Designing an antibody against the molybdopterin synthase sulfur carrier subunit

The target is a eukaryotic molybdopterin synthase sulfur carrier subunit: MQIKVLYFAKSREVAGVNEQTFELGDGAHTEDLLAQIIAAHPALDSVMKTCVFALNQEYVRPQDKEALKDGDEVAIIPPLSGG

The starting Fv, with heavy (HC) and light (LC) chains each numbered sequentially, is: VH: EVQLVQSGAEVKKPGASVKVSCKASGYTSTEYHIYWVRQAPGQGLEWIGEIFVELGAKNFNEKFKSRATLTVDTSTSTAYLELSSLRSEDTAVYYCARSDDDVYWGQGTLVTVSS VL: DIQMTQSPSSLSASVGDRVTITCKASQNVLNLLAWFQQKPGKAPKGLIRSASTLQSGVPSRFSGSGSGTDFTLTISSLQPEDFATYYCQQSYSKSPTFGQGTKVEIK

Predicted complex (target, then binder):
């Protein structure tokens, strides 16, 4: 399945790109995507500890293990309040 | 300097709706959250929900999800909370806050719900 | 929801005292914890983000520590303007929650 990732704020600065497409196996979830993002951008490891995913504009944490499907968009947005 | 200025106090009857505005100034980026918190008289702080302004992505406290609407008008830099089906226990000061790194708060809007 | 429990609920202290306020989360929130100050009749003001990072313009007598479930706000030398109620907030879960508050009174 193909997942489009959009980077914002600190994650965009560190990744050096605005967006990126990842190829994942069937049955993948948000933790699998996080692992691929960090593999592609090791410098994001510390940033991603506090960032939030917006899966098709719904807030999730990667550890929520939300199922992904082909064509999903995941935005990497700044931490919630205070973070 | 970042400022958040909220609309004035409101008095509503049970069953009505209220729409509170929150105008941001001194900041031009849209890569931030606006979130809403309320405080009933003599009580603590209760989170209502938030919106990531750049995308319009929203997140709600389940308690309010069916009655709360969050919107942003980027042309006026104004966020809105609309709360419907008001009850007396919705009487509170409603605050907006902006969050990206530091957190900045509006001055609050008193909403009183009474017969 | 993640419950945030503050201790003490209130305290009285003299100018110059070291004041410590604790916040305990019902489950691990990593370092995604903030501290806010609220004076009577005023909006909350941000003090600490990410458990230990001081917000811009906040006096250095304020500090935060902890991770996981146990967090501390410290005022190293209490000043008259520090009379307020202090709240912690976790932002780890999708539904951020506040502690019940700690009222600090100046003698």
């Amino acid at each position: 399945m193909q997942i489009k990732v959009l980077y914002f704020a600190k994650s965009r600065e560190v990744a050096g790109v605005n967006e990126q497409t990842f190829e994942l196996g069937d049955g993948a979830h948000t933790e699998d995507l996080l692992a691929q993002i960090i593999a592609a951008h090791p410098a994001l490891d510390s940033v991603m500890k506090t960032c939030v995913f917006a899966l098709n504009q719904e807030y999730v944490r990667p550890q929520d293990k939300e199922a992904l499907k082909d064509g999903d968009e995941v935005a990497i947005i700044p931490p919630l309040s205070g973070g | 300097e970042v400022q958040l200025v909220q609309s004035g106090a409101e008095v509503k009857k049970p069953g009505a709706s209220v729409k509170v505005s929150c105008k941001a100034s001194g900041y031009t980026s849209t890569e931030y959250h606006i979130y809403w918190v309320r405080q009933a008289p003599g009580q603590g702080l209760e989170w209502i929900g938030e919106i990531f302004v750049e995308l319009g992505a929203k997140n709600f406290n389940e308690k309010f999800k069916s009655r709360a609407t969050l919107t942003v008008d980027t042309s006026t830099s104004t966020a809105y909370l609309e709360l419907s089906s008001l009850r007396s226990e919705d009487t509170a000061v409603y605050y907006c806050a902006r969050s990206d790194d530091d957190v900045y708060w509006g001055q609050g809007t008193l909403v009183t719900v009474s017969s | 929801d993640i419950q945030m429990t503050q201790s003490p609920s209130s305290l009285s202290a003299s100018v110059g005292d070291r004041v410590t306020i604790t916040c305990k989360a019902s489950q691990n929130v990593l370092n995604l914890l903030a501290w806010f100050q609220q004076k009577p009749g005023k909006a909350p003001k941000g003090l600490i983000r990410s458990a230990s990072t001081l917000q811009s313009g906040v006096p250095s007598r304020f500090s935060g520590s902890g991770s996981g479930t146990d967090f501390t706000l410290t005022i190293s030398s209490l000043q008259p303007e520090d009379f307020a109620t202090y709240y912690c907030q976790q932002s780890y879960s999708k539904s951020p929650t506040f502690g019940q508050g700690t009222k600090v009174e100046i003698k």

All structures and binding effects here come from computation, not from experiment.

1. The starting design, our first template, receives four HC substitutions: glutamine in place of Glu31, valine in place of Tyr35, valine in place of Phe52 and tyrosine in place of Asn59. Glu31 contacts target Phe8 and Ala9 and forms a salt bridge with Arg12. Tyr35 touches target Ser81, Asn59 touches target Tyr59, and Phe52 contacts target Phe8, Tyr59, Ile77 and Pro78. The variant is predicted to bind far worse. No reliable pose emerges; losing a charge and two aromatic rings may matter, but their effects cannot be separated.

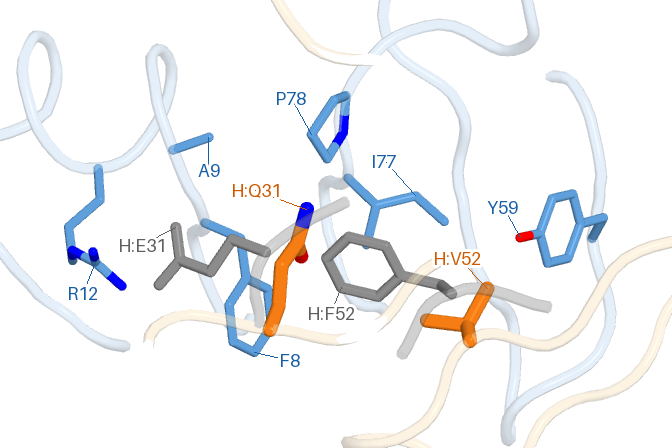
HC Glu31 to glutamine and Phe52 to valine, laid onto the earlier pose near target Phe8, Arg12 and Ile77, with old side chains gray, new ones orange and target residues blue. Only one of the repeated predictions is pictured each time, with dashes for its possible hydrogen bonds; only those that persist from model to model count as bonds in the text.

2. Isoleucine goes in place of LC Ala34, which lies against Gly82 in the target's C-terminal tail. Predicted binding is about the same. Isoleucine touches target Ser81 instead, and hydrogen bonds to the tail shift from LC to HC, perhaps an even trade.

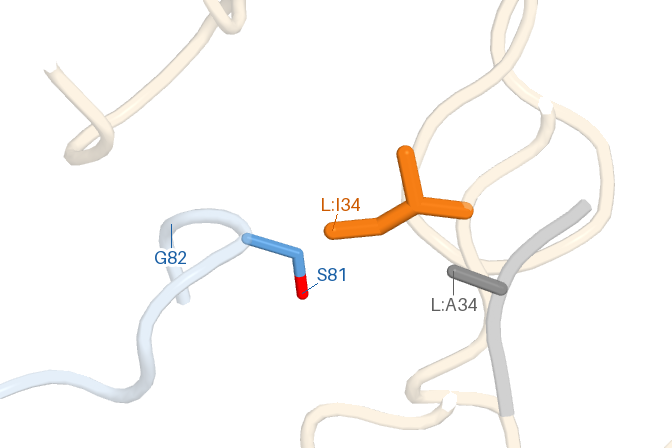
LC Ala34 to isoleucine, with target Ser81 and Gly82.

3. Next comes methionine in place of LC Arg49, a framework residue that grazes target Gly82. The prediction hardly moves. Methionine rests against Gly82, but a glycine probably offers too little surface to reward this.

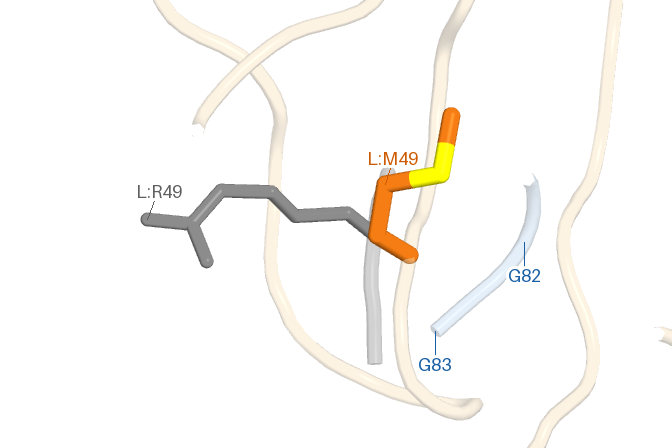
LC Arg49 to methionine, with target Gly82 and Gly83.

4. This step puts methionine in place of LC Ser91, which touches target Leu80 and Ser81 and hydrogen-bonds to the latter's backbone. The variant is predicted to bind about as well. Methionine touches both residues, and its nonpolar bulk may offset the hydrogen bonds lost here and nearby.

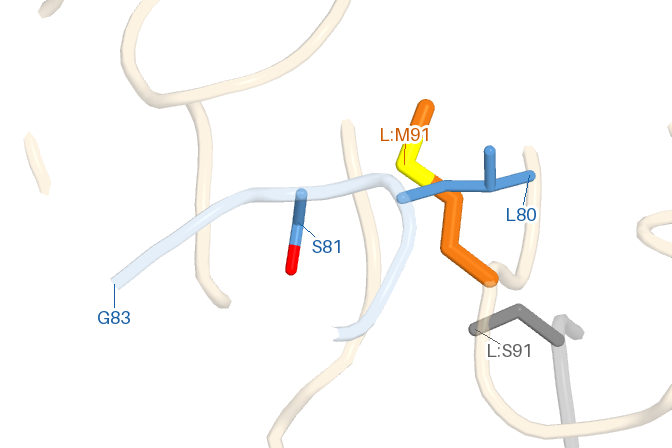
LC Ser91 to methionine, with target Leu80 and Ser81.

5. Lysine goes in place of HC Leu55, a CDR-H2 residue resting on target Phe8. The result is predicted to bind worse. Lysine keeps that contact, reaches target Leu6 and forms a salt bridge with target Glu73. The cost of bringing a flexible, charged chain onto a hydrophobic patch plausibly outweighs these gains.

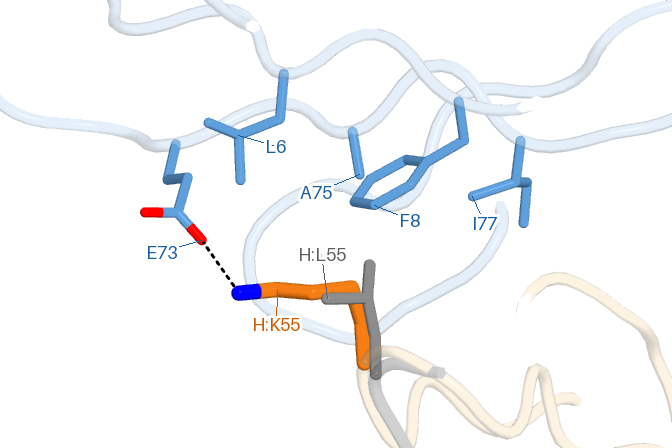
HC Leu55 to lysine, with target Leu6, Phe8 and Glu73.

6. The substitution is leucine in place of LC Gln89, which hydrogen-bonds to target Ser81. Predicted binding stays level. Leucine only brushes Ser81, and LC Ser91 also loses its bond to that residue, so these bonds appear dispensable.

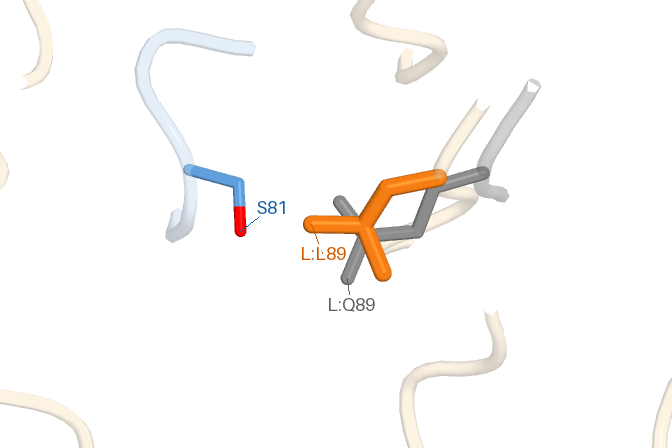
LC Gln89 to leucine, with target Ser81.

7. Aspartate goes in place of HC Ser99, a CDR-H3 residue touching target Ser81. This variant is predicted to bind better and becomes the template. Aspartate lies against target Leu80 and hydrogen-bonds to the side chain and backbone of Ser81. HC Tyr35 and LC Ser91 also make new contacts with Leu80, while HC His33 loses its bond to target Pro78. The gain may reflect this reseating of the tail as much as the carboxylate itself.

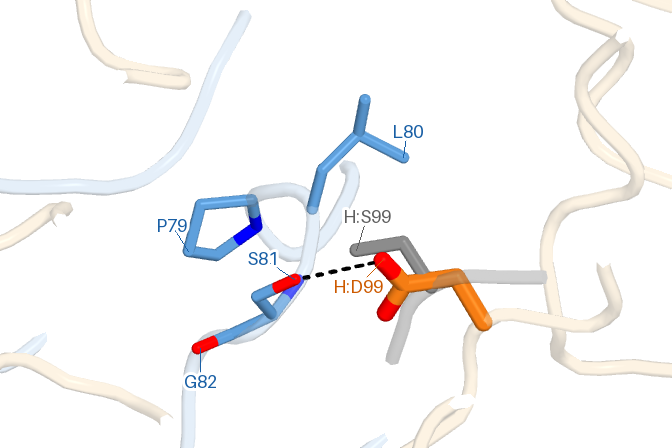
HC Ser99 to aspartate, with target Leu80, Ser81 and Gly82.

8. Four substitutions arrive together: leucine in place of HC His33, threonine in place of HC Leu55, tyrosine in place of HC Val103 and histidine in place of LC Leu32. His33 hydrogen-bonds to target Tyr59 and touches Leu80. On the target, Leu55 meets Phe8, Val103 grazes Ser81, and Leu32 covers Thr50 and Pro79. The combination is predicted to bind far worse. HC Leu33 cannot bond to Tyr59, though HC Glu50 now does. HC Thr55 keeps Phe8 and adds a backbone bond to target Gln57, HC Tyr103 makes no lasting contact, and LC His32 loses Pro79. LC Tyr92 also loses its backbone bond to target Arg61. No single substitution can be blamed.

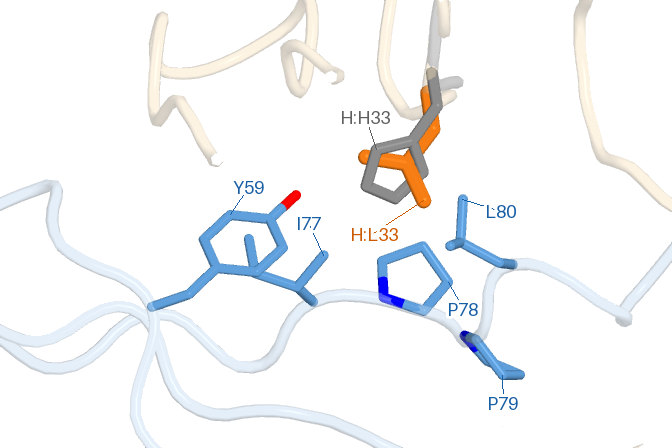
HC His33 to leucine, with target Tyr59, Pro78 and Leu80.

9. Here we have glutamine in place of HC Phe52, whose ring sits on target Phe8, Ile77 and Pro78. The variant is predicted to bind far worse. Glutamine merely skims target Tyr59 and Ile77, and HC Glu31 loses hold of target Phe8 and Ala9. A polar amide seems a poor replacement for a ring on this hydrophobic patch.

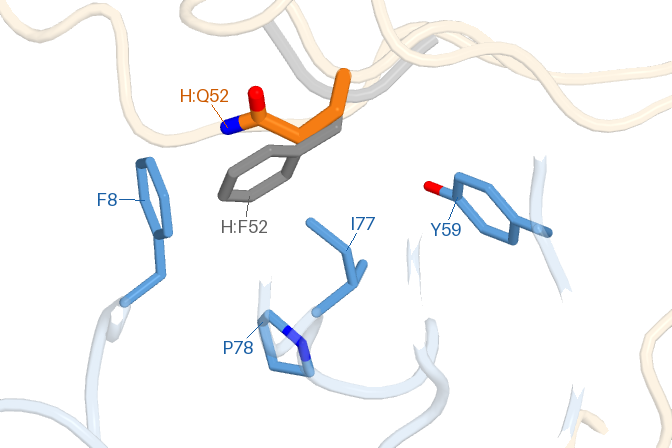
HC Phe52 to glutamine, with target Phe8, Ile77 and Pro78.

10. Leucine goes in place of LC Lys94, a CDR-L3 residue that forms a salt bridge with target Asp64. The design is predicted to bind better, and it is the new template. Leucine settles against target Val52, Tyr59, Val60 and Arg61. Burying this largely nonpolar surface is probably worth more than the ion pair, which competes with water.

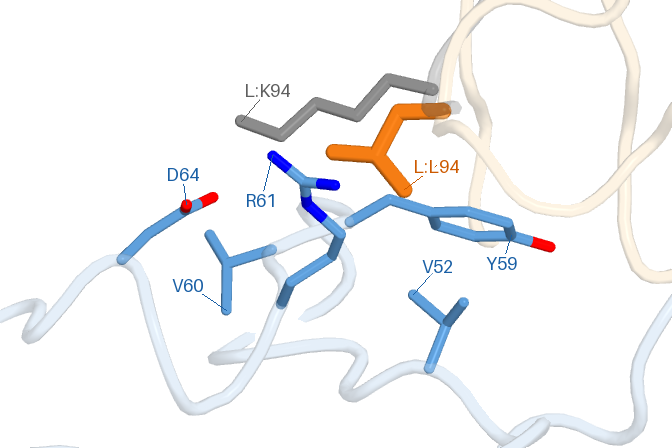
LC Lys94 to leucine, with target Val52, Tyr59, Val60, Arg61 and Asp64.

11. This step puts isoleucine in place of LC Leu33, which has no persistent target contact. Predicted binding is essentially unchanged. Isoleucine makes none either, so the target likely has little way to distinguish the isomers.

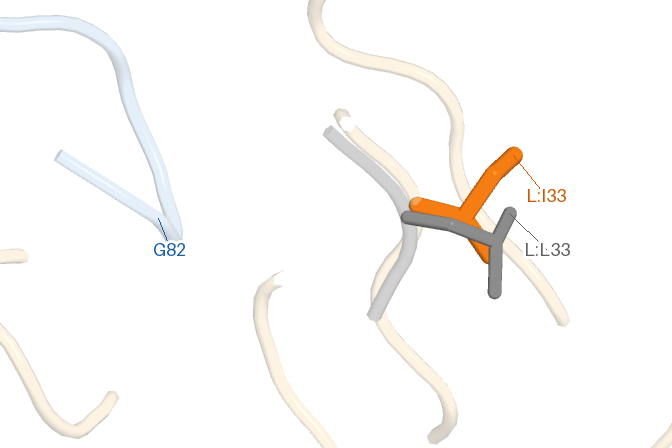
LC Leu33 to isoleucine, with target Gly82.

12. Arginine goes in place of HC Lys58, which lightly touches target Gln57 and Tyr59. The two designs are predicted to bind similarly. Arginine keeps the charge and the same faint contacts, which probably explains the tie.

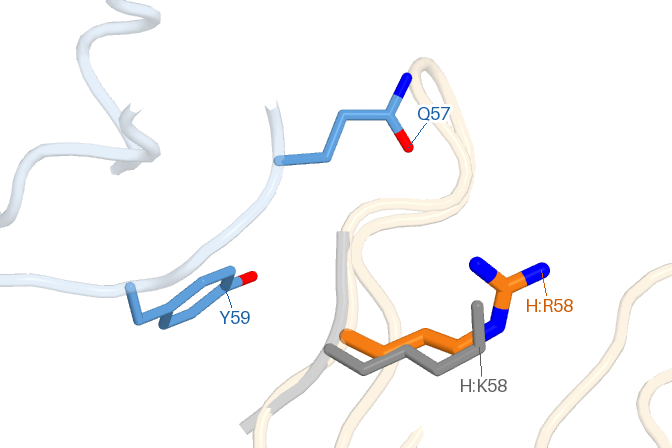
HC Lys58 to arginine, with target Gln57 and Tyr59.

13. Next is methionine in place of LC Leu32, which lies over target Thr50 and Pro79. The prediction shows no real difference. Methionine keeps only Thr50, suggesting that the Pro79 contact contributes little.

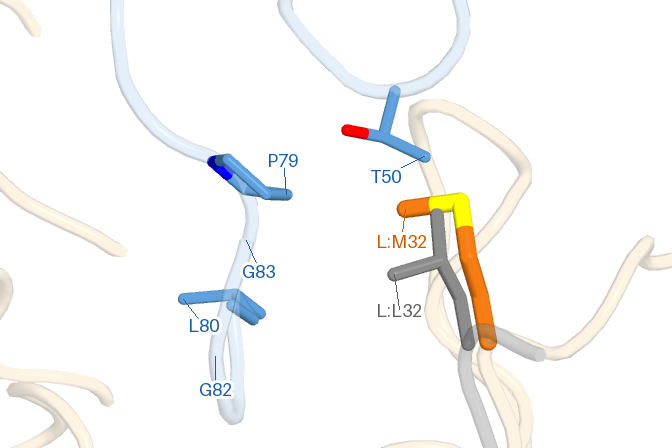
LC Leu32 to methionine, with target Thr50 and Pro79.

14. This step combines alanine in place of HC Glu54, valine in place of HC Leu55, serine in place of HC Gly56 and leucine in place of LC Ser95. Glu54 and Leu55 rest on target Phe8, and the Leu55 backbone bonds to target Gln57. Gly56 grazes Gln57, while Ser95 has no steady target partner. The set is predicted to bind better, so all four enter the template. The new residues make the same contacts as the old, and HC His33 regains its bond to the backbone of target Pro78. Small, uncharged groups may suit Phe8, but the contacts explain little and no substitution is tested alone.

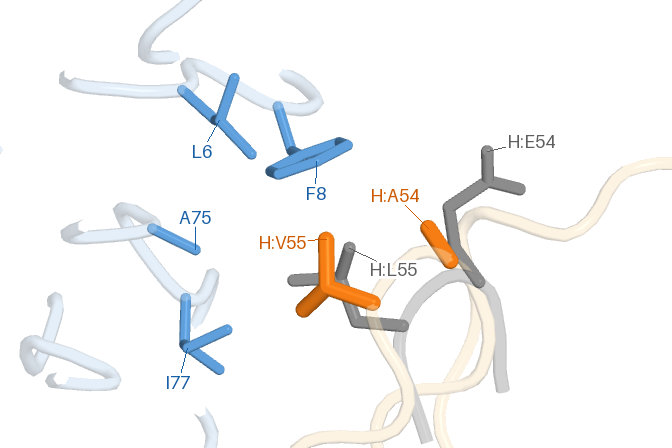
HC Leu55 to valine and Glu54 to alanine, with target Leu6, Phe8 and Ile77.

15. Tyrosine goes in place of HC Asp100, whose backbone hydrogen-bonds to that of target Gly82. The variant is predicted to bind about equally well. The bond disappears and tyrosine only grazes target Gly83, so the tail's tip seems to contribute little.

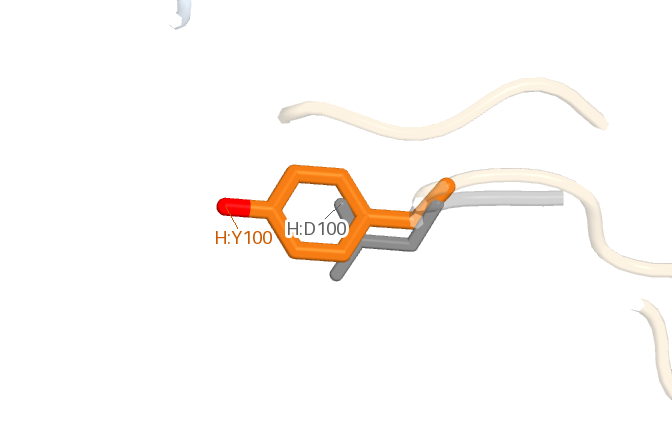
HC Asp100 to tyrosine, with no target residue close enough to draw.

16. Serine returns in place of HC Asp99, which touches target Leu80 and hydrogen-bonds to Ser81. Predicted binding holds steady. Serine gives up the Ser81 bonds but touches Leu80 and bonds to its backbone. Despite step 7, aspartate is not essential in this template, perhaps because either small polar residue can now hold the tail.

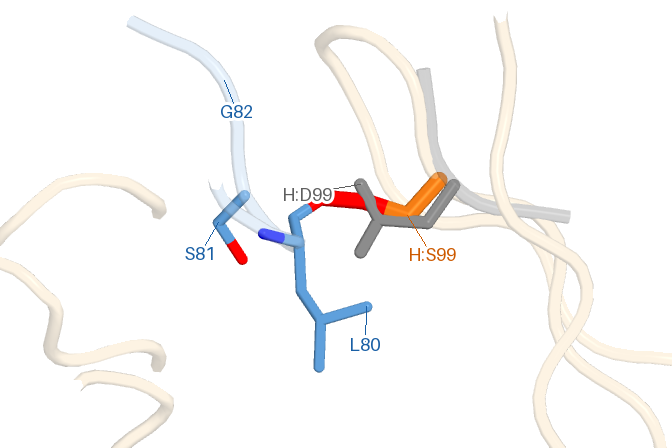
HC Asp99 to serine, with target Leu80 and Ser81.

17. Tyrosine goes in place of HC Phe52, the ring against target Phe8, Ile77 and Pro78. The variant is predicted to bind much as the template does. Tyrosine preserves these contacts; together with step 9, this suggests that the ring matters and an added hydroxyl is tolerated.

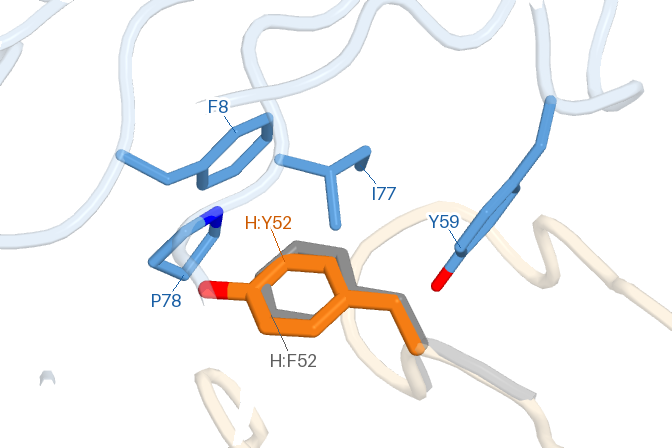
HC Phe52 to tyrosine, with target Phe8, Ile77 and Pro78.

The best design is the template from step 14, carrying HC Ala54, Val55, Ser56 and Asp99 with LC Leu94 and Leu95. It has a confidently modelled interface and is predicted to bind far better than the start: VH: EVQLVQSGAEVKKPGASVKVSCKASGYTSTEYHIYWVRQAPGQGLEWIGEIFVAVSAKNFNEKFKSRATLTVDTSTSTAYLELSSLRSEDTAVYYCARDDDDVYWGQGTLVTVSS VL: DIQMTQSPSSLSASVGDRVTITCKASQNVLNLLAWFQQKPGKAPKGLIRSASTLQSGVPSRFSGSGSGTDFTLTISSLQPEDFATYYCQQSYSLLPTFGQGTKVEIK

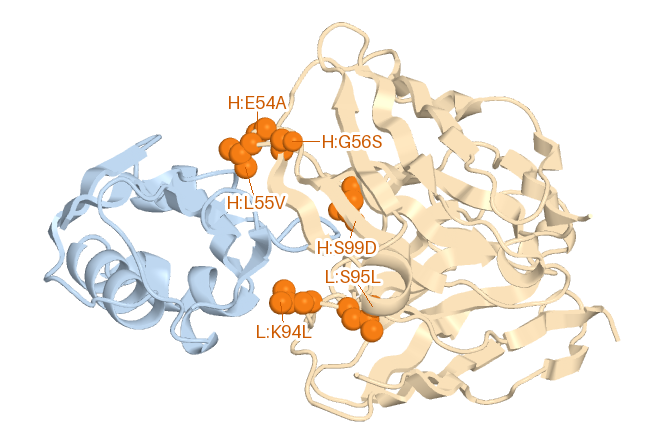
The whole final complex, with the target pale blue, the binder pale orange and side chains that differ from the start as orange spheres.

Against this target, the predictions favor covering two nonpolar patches while holding the tail. Target Phe8, Ile77 and Pro78 call for an aromatic ring at HC 52, with compact, uncharged residues accepted at HC 54 and 55. The patch around target Val52 and Tyr59 prefers leucine to lysine at LC 94. Target Leu80 and Ser81 suit a small polar residue at HC 99. HC Glu31, paired with target Arg12, and HC His33, bonded to target Tyr59, are prudent to keep, although neither is changed alone.

The predictions argue against glutamine at HC 52 and lysine at HC 55, and show no benefit from bulkier side chains around the tail's tip. An added salt bridge does not guarantee better predicted binding, and trading one for hydrophobic packing can improve it.